Target, the CheY-like receiver domain of a Desulfocurvibacter africanus response regulator: MSDKPVCFVIEDEPIYVAIITEVLEKMNYQTVAAHSEKEAMSLLPRIDPALIVVDMHLHGRPRGLEIIRIIRGRSKRLGSVPIIGVSAADLCDLRPAGGNAEMNAFVSKLHLVQGLAEAVQKVA

Starting nanobody (VHH), numbered sequentially rather than by an antibody scheme: QVQLQESGGGLVQAGGSLRLSCAVSGIILSDSSMYWYRQAPGKQRELVAIIRESNKALYADSAKGRFTISRDNTKNTVYLQMDNLKPEDTAVYYCNANGNFLEYWGQGTQVTVSS

Backbone model:
Amino acid sequence: MSDKPVCFVIEDEPIYVAIITEVLEKMNYQTVAAHSEKEAMSLLPRIDPALIVVDMHLHGRPRGLEIIRIIRGRSKRLGSVPIIGVSAADLCDLRPAGGNAEMNAFVSKLHLVQGLAEAVQKVA
Amino acid sequence: QVQLQESGGGLVQAGGSLRLSCAVSGIILSDSSMYWYRQAPGKQRELVAIIRESNKALYADSAKGRFTISRDNTKNTVYLQMDNLKPEDTAVYYCNANGNFLEYWGQGTQVTVSS
Repeated sequence: MSDKPVCFVIEDEPIYVAIITEVLEKMNYQTVAAHSEKEAMSLLPRIDPALIVVDMHLHGRPRGLEIIRIIRGRSKRLGSVPIIGVSAADLCDLRPAGGNAEMNAFVSKLHLVQGLAEAVQKVA
Repeated sequence: QVQLQESGGGLVQAGGSLRLSCAVSGIILSDSSMYWYRQAPGKQRELVAIIRESNKALYADSAKGRFTISRDNTKNTVYLQMDNLKPEDTAVYYCNANGNFLEYWGQGTQVTVSS
């Protein structure tokens, strides 16, 4: 099996999963993707992620912060794993004072290739 | 210096077709993933299609079955064939390249689909 660290990607749109995967694989990660919150919760016990990327909106609903809180609550290890949030918005409206404490970086989907690479370097 | 130049946009009636071209210089096209984005008036820019280094193509749901991304490495050019166009496809279309985690953008080409 690969010695590459695992990034867990939670994103409902396959085309964004493909971009995120391409960036992370070029940075020497392997990826595991969940396309829904339910799938993410099913997969999470079977993986040991070194990094998590979460779409702040799944199926058009602003579920990202709640998903992050659930993940952080699963174990001490997951409580400290780097988490990067991504969003389609031009401006990050998900930077309320309380919300930023749960994710380690935020990336706009408009600049996903460069922004995700920079965020990974910052948090990993 | 990396340069991307889109062409092939214009006005077309619904149900019609257009082929967009993106001429690329300053990078080796066969080693790059290439992207088409679009931005409709008042909307956020959205990803339409990607062609990976492996030539695997992926599409947004709105484009599946109607659009085809391809490339010609001998001409250093990426194409977006758009068929069965709808008024909601009206947008500025942008070519985008990924080189060493740097993003390069073209100037965009306007596509207008009338009913």

The site lay mainly on two helical stretches of the target, Pro14 to Met27 and Leu112 to Ala117, with loop residues Ala88 to Asp90 and Lys109 to His111 alongside. All structures and outcomes were computed, and none was tested by experiment. The starting nanobody, which served as the first lead, could not be placed reliably on the target.

## Variant 1

Changing Ser33 to Asp, Tyr59 to Phe and Asn98 to Ile was predicted to impair binding. Although the changes sampled CDR1, CDR2 and CDR3 respectively, the binder still had no dependable position, so no contacts could explain the result. The starting design remained the lead.

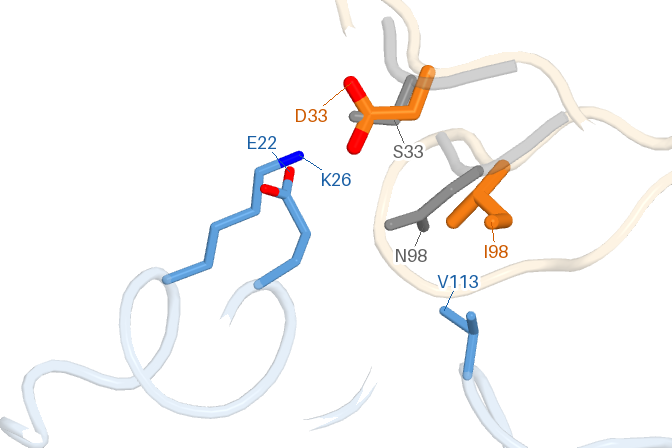
Ser33 to Asp and Asn98 to Ile with target Glu22, Lys26 and Val113; in close-ups, old side chains are gray, new ones orange and target residues blue. Throughout, dashed lines are the polar contacts of just the one model drawn; the description keeps to bonds found in a majority of the models.

## Variant 2

With Arg52 to Leu and Asn98 to Ser, the modelled interaction got stronger. A credible complex emerged, in which Ser98 rested against target Val113 and Leu52, in CDR2, grazed target Ala18 and Glu22. Both new side chains were smaller and may have allowed a closer approach, though their contributions could not be separated. This variant became the current lead.

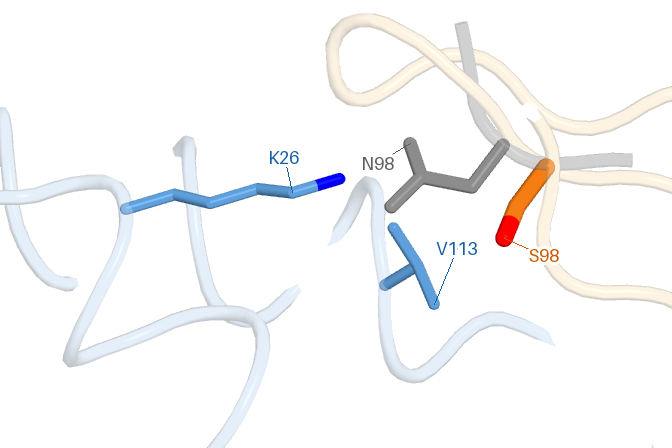
Asn98 to Ser, with target Lys26 and Val113.

## Variant 3

Ser33 to Arg, Ser98 to Ala and Phe101 to Ile together were predicted to destabilize the complex severely. In the lead, Ser33 hydrogen-bonded to target Glu22, Ser98 met target Val113, and Phe101 in CDR3 nestled among target Val23, Lys26, Met27 and Ala117. The variant had no reliable placement and was dropped. Crowding by arginine or loss of the aromatic ring could have been responsible.

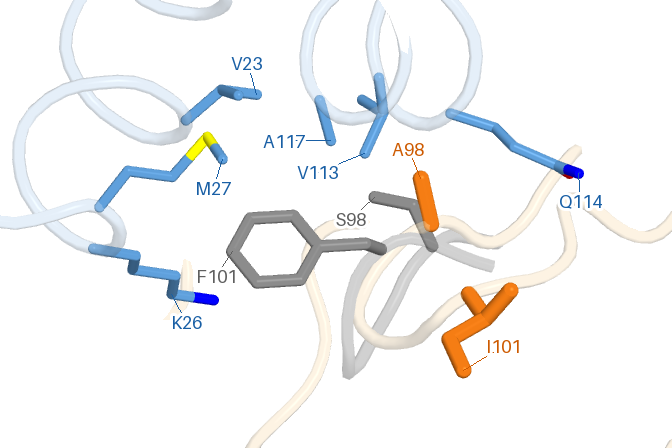
Phe101 to Ile and Ser98 to Ala, laid onto the earlier design's pose, with target Val23, Lys26, Met27, Val113 and Ala117.

## Variant 4

Met34 to Leu, Glu53 to Gln and Leu58 to Glu left predicted binding essentially unchanged. Binder Glu53 had formed a salt bridge with target Lys26 while lying near the like-charged target Glu22. Glutamine substituted a hydrogen bond to that lysine, perhaps giving up attraction and repulsion in similar measure. Glu58 lay against target Ile15 as leucine had, and position 34 made no lasting contact. The lead stood.

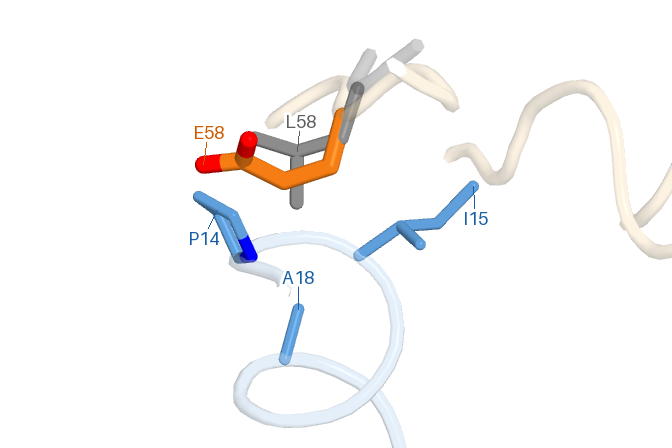
Leu58 to Glu, with target Pro14, Ile15 and Ala18.

## Variant 5

Reverting Leu52 to Arg and changing Glu103 to Gln also made little difference in silico. Arg52 leaned on target Ala18 and hydrogen-bonded to its backbone, so arginine was compatible with this arrangement. In CDR3, Gln103 retained the glutamate's hydrogen bonds to the backbone of target Leu112, Val113 and Gln114 and added contact with Gln114. Accepting such bonds probably did not require a charge. Neither change was kept.

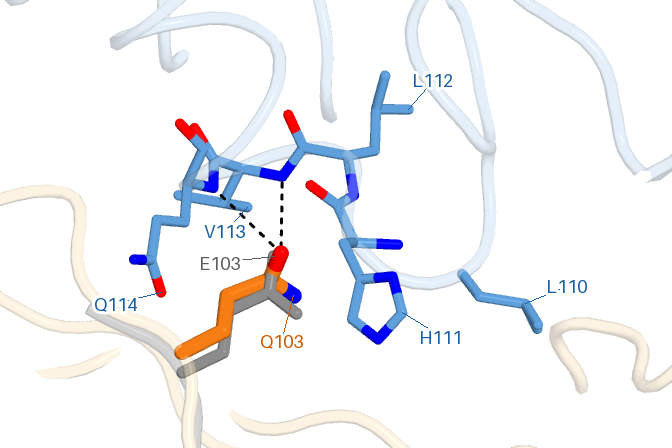
Glu103 to Gln, with target Leu110 through Gln114.

## Variant 6

A variant combining Leu58 to Glu, Gly99 to Tyr and Leu102 to Ile was predicted to bind more tightly. Glu58 extended its packing from target Ile15 to Pro14, presumably through its methylene groups. In CDR3, Tyr99 made no persistent contact and Ile102, like leucine, only brushed target Gln114. Nearby, binder Leu52 settled onto target Glu22, and binder Glu53 gained a backbone hydrogen bond to it. No single change could be credited, and all three were carried forward.

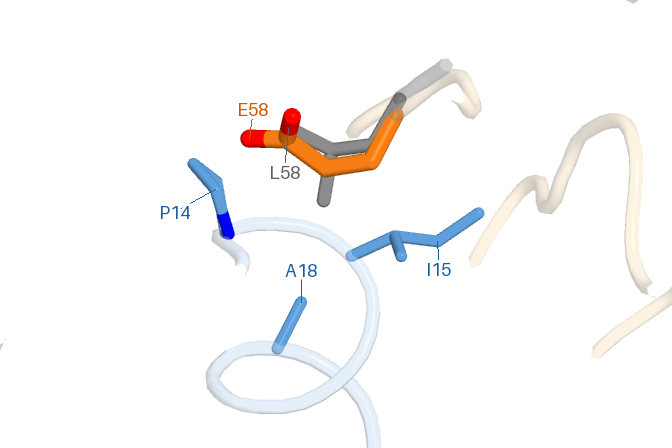
Leu58 to Glu, with target Pro14, Ile15 and Ala18.

## Variant 7

The combination of Asp31 to Asn, Leu52 to Ile and Tyr59 to Arg underperformed the current lead in silico. Ile52 still met target Glu22 but no longer Ala18, and the backbone hydrogen bond from binder Glu53 disappeared, although binder Tyr35 reached target Val113. Asn31 and Arg59 only skimmed target Lys26 and Ile15, respectively. Isoleucine, branching closer to the backbone, may have fitted the helix less well. The variant was discarded.

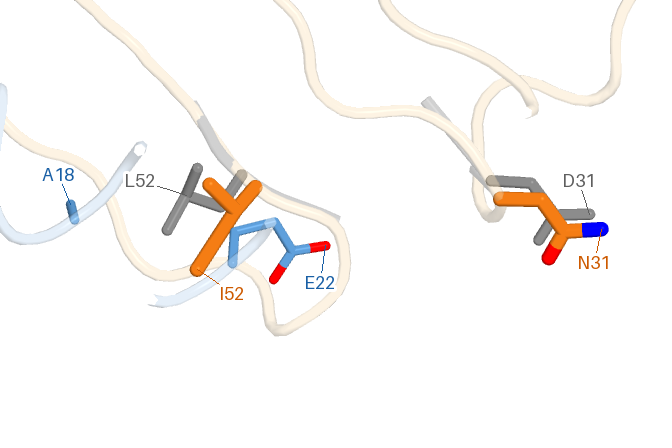
Leu52 to Ile and Asp31 to Asn, with target Ala18 and Glu22.

## Variant 8

On its own, Glu53 to Gln had no appreciable effect on predicted binding. The backbone hydrogen bond to target Glu22 survived, the repulsion from that residue vanished, and the salt bridge to target Lys26 became a hydrogen bond. This supported the inference that the glutamate's charge cost about as much as it gained. The lead kept Glu53.

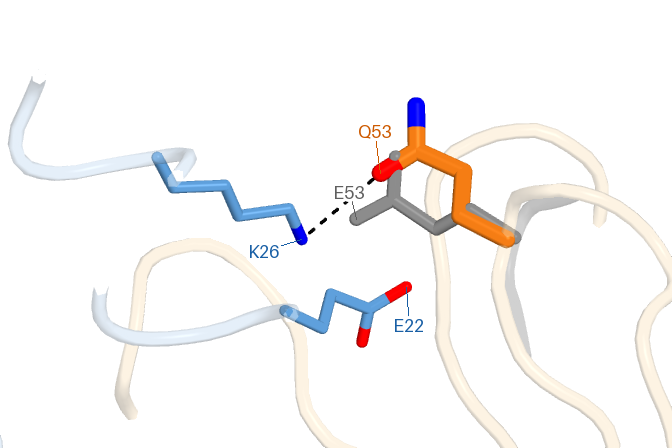
Glu53 to Gln, with target Glu22 and Lys26.

## Variant 9

The modelled interaction became far weaker with Asp31 to Gln, Leu52 to Arg and Glu53 to Lys. The binder could no longer be positioned with confidence, and the changes were rejected. Asp31 had made no stable contact and Arg52 had been tolerated before, which cast suspicion on Lys53. It replaced the partner of target Lys26 with a like charge, though adjacent positive residues may also have acted together.

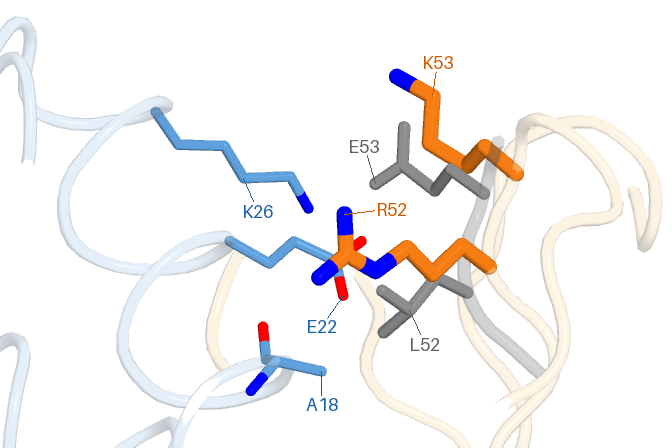
Leu52 to Arg and Glu53 to Lys, with target Ala18, Glu22 and Lys26.

## Variant 10

Ser33 to Tyr with Ser98 to Glu was predicted to impair binding greatly. The lead's serines had hydrogen-bonded to target Glu22 and touched target Val113, respectively, and without them no trustworthy complex formed. A bulky ring at the first position or a carboxylate against valine at the second may have prevented close approach. Both serines stayed.

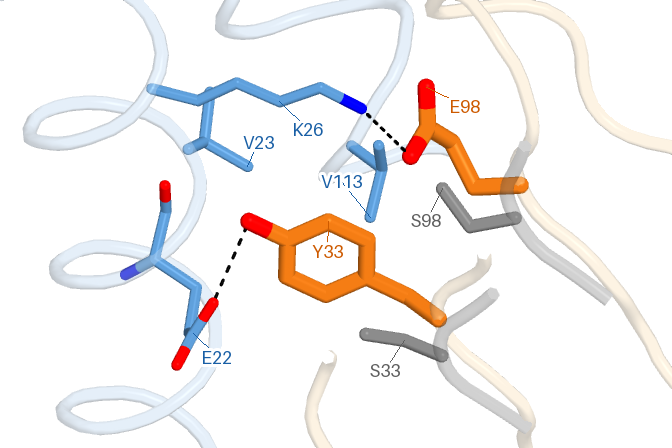
Ser33 to Tyr and Ser98 to Glu, with target Glu22, Val23, Lys26 and Val113.

## Variant 11

Tyr35 to Trp, Ser98 to Ala and Ile102 to Val performed about as well as the current lead in silico. The CDR1 ring at position 35 shifted from target Ile19 to Val113, Ala98 preserved contact with that valine, and Val102 remained at the fringe of target Gln114. Binder Tyr37 and Trp105 gained contacts with target Lys109 and Leu110, respectively, without net benefit. The changes were not adopted, but they suggested that position 98 could do without a hydroxyl.

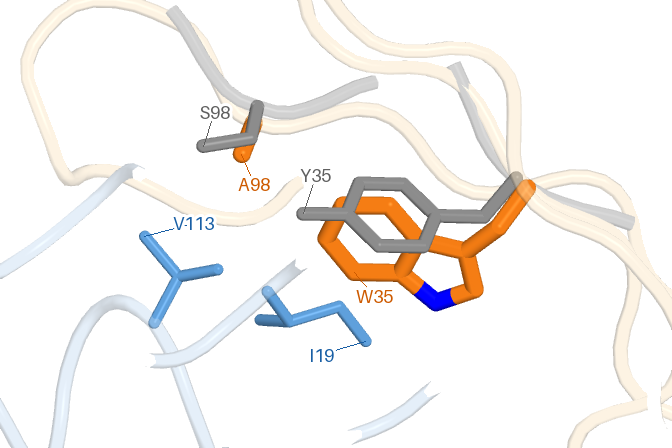
Tyr35 to Trp and Ser98 to Ala, with target Ile19 and Val113.

## Variant 12

Met34 to Phe and Ser54 to Lys were together predicted to stabilize the complex. Neither position, in CDR1 and CDR2 respectively, touched the target consistently before or after, so contacts did not explain the gain. An effect on loop shape or overall charge was possible. This variant became the current lead.

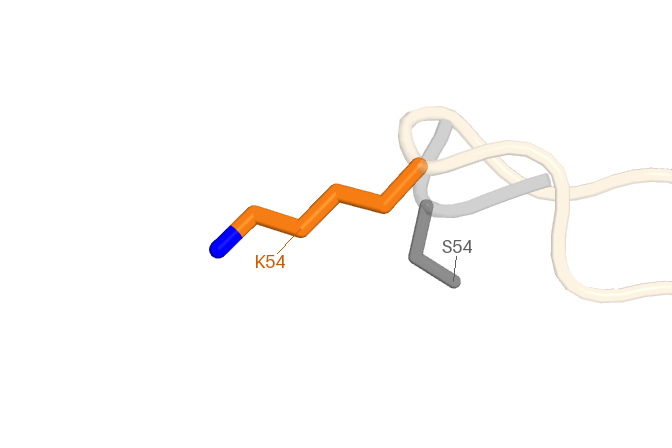
Ser54 to Lys, with no target residue close enough to be drawn.

## Variant 13

With Leu52 to Tyr, Glu58 to Pro and Phe101 to Leu, the nanobody was predicted to bind more weakly. Leu101 kept target Lys26 and Ala117 and reached Val113, but lost Val23 and Met27. Pro58 met target Ala18 instead of Ile15. Tyr52 hydrogen-bonded to the backbone of target Ala18, while binder Glu53 lost its backbone bond to target Glu22. New framework contacts did not compensate, perhaps because the hydrophobic patch was less well filled. The lead was retained.

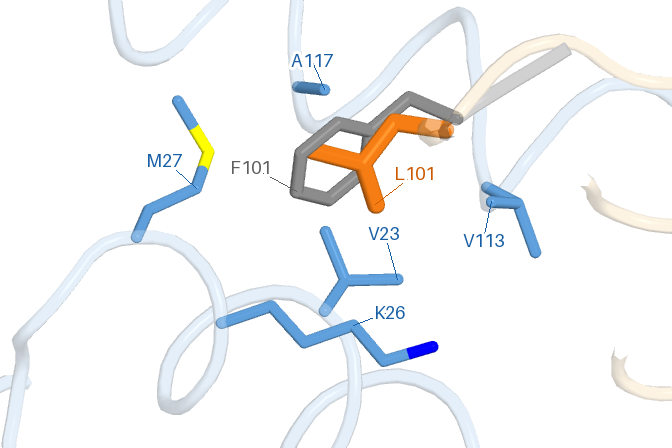
Phe101 to Leu, with target Val23, Lys26, Met27, Val113 and Ala117.

## Variant 14

Glu53 to Asn, Glu58 to Met and Phe101 to Met were predicted to destabilize the complex. Asn53, shorter than glutamate or glutamine, made only glancing contact with target Glu22 and Lys26. Met101 kept target Val23, Lys26 and Ala117 but missed Met27, while Met58 covered target Pro14 and Ile15. Reduced reach at position 53 or poorer filling at 101 could explain the decline, and none of the changes was kept.

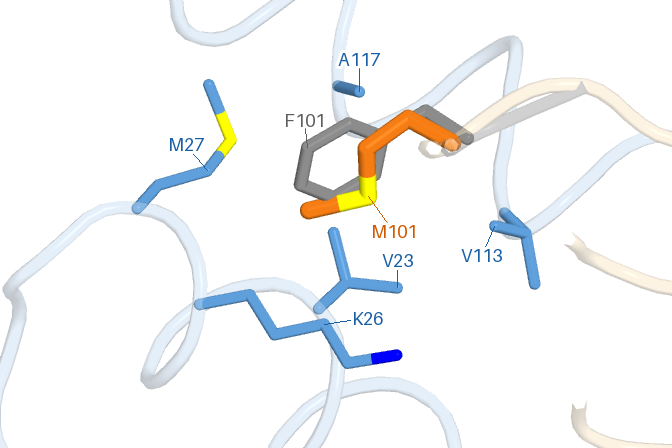
Phe101 to Met, with target Val23, Lys26, Met27, Val113 and Ala117.

## Variant 15

The single reversion of Ser98 to Asn weakened the modelled interaction. Asparagine still lay against target Val113, so no lost contact accounted for the result. Its larger polar amide probably suited that nonpolar surface less well, consistent with alanine being tolerated and with the poor showing of variants carrying isoleucine or glutamate. Ser98 was retained.

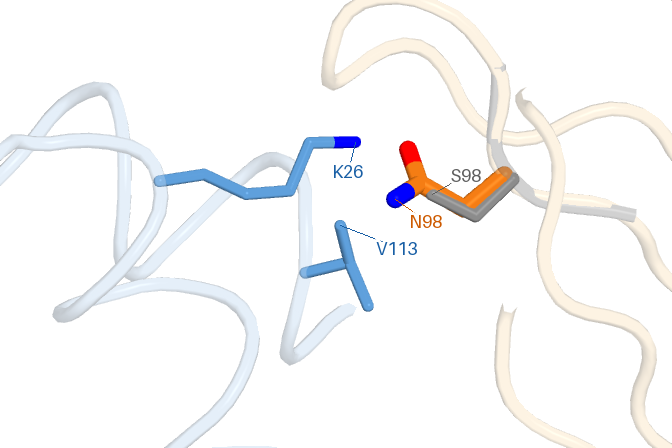
Ser98 to Asn, with target Lys26 and Val113.

## Variant 16

Ala57 to Ile, made alone, was predicted to improve binding. Neither residue at this CDR2 position made sustained contact with the target, but neighboring binder Lys56 now packed against target Ala18. The branched side chain may have acted indirectly by steadying the loop. The change was kept.

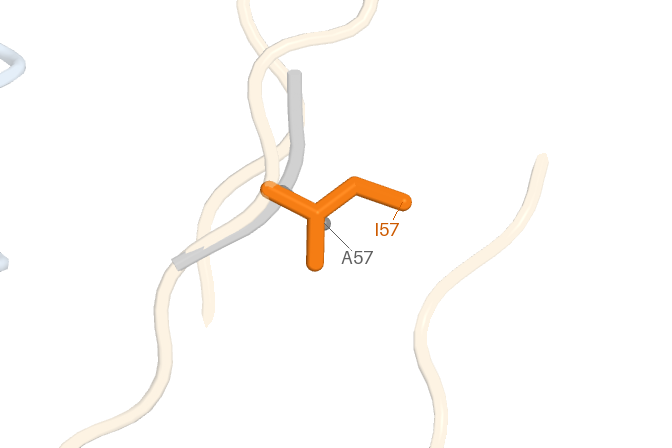
Ala57 to Ile, with no target residue close enough to be drawn.

## The final design and its interface

Variant 16 was the best design overall, with a confidently modelled interface and far stronger predicted binding than the start. It carried Met34 to Phe, Arg52 to Leu, Ser54 to Lys, Ala57 to Ile, Leu58 to Glu, Asn98 to Ser, Gly99 to Tyr and Leu102 to Ile.

Final sequence: QVQLQESGGGLVQAGGSLRLSCAVSGIILSDSSFYWYRQAPGKQRELVAIILEKNKIEYADSAKGRFTISRDNTKNTVYLQMDNLKPEDTAVYYCNASYNFIEYWGQGTQVTVSS

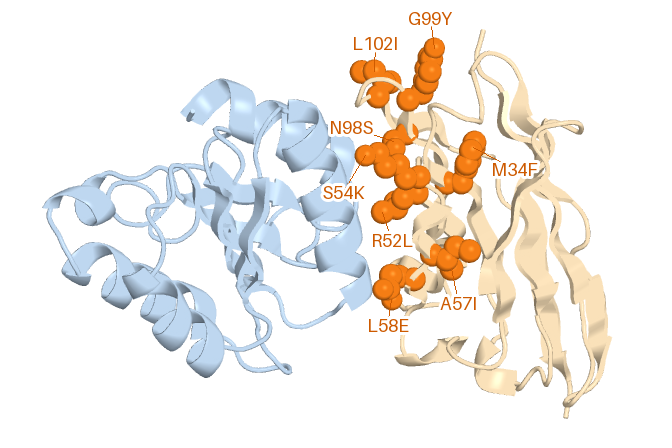
The final complex, with the target pale blue, the binder pale orange and side chains that differ from the start as orange spheres.

The predictions favored a binder that bridged both helical stretches. On the first, binder Leu47, Ile50, Leu52, Lys56 and Glu58 laid hydrocarbon surface over target Pro14, Ile15, Tyr16, Ala18 and Ile19. Between the helices, the aromatic Tyr35 spanned target Ile19 and Val113, and Phe101 covered target Val23, Lys26, Met27 and Ala117. Binder position 98 suited a small residue, serine or alanine, against target Val113.

Polar contacts completed the modelled interface. They favored a small hydrogen-bond donor at binder position 33 for target Glu22, glutamate or glutamine at 53 for target Lys26, and either of those at 103 for the backbone of target Val113 and Gln114. Support behind the interface, as from binder Ile57, also appeared useful.

The clearest thing to avoid was asparagine at binder position 98. Bulky residues at 33, lysine or asparagine at 53, isoleucine or tyrosine at 52 and aliphatic replacements for Phe101 also appeared disfavored in the predictions, although each was tried only alongside other changes.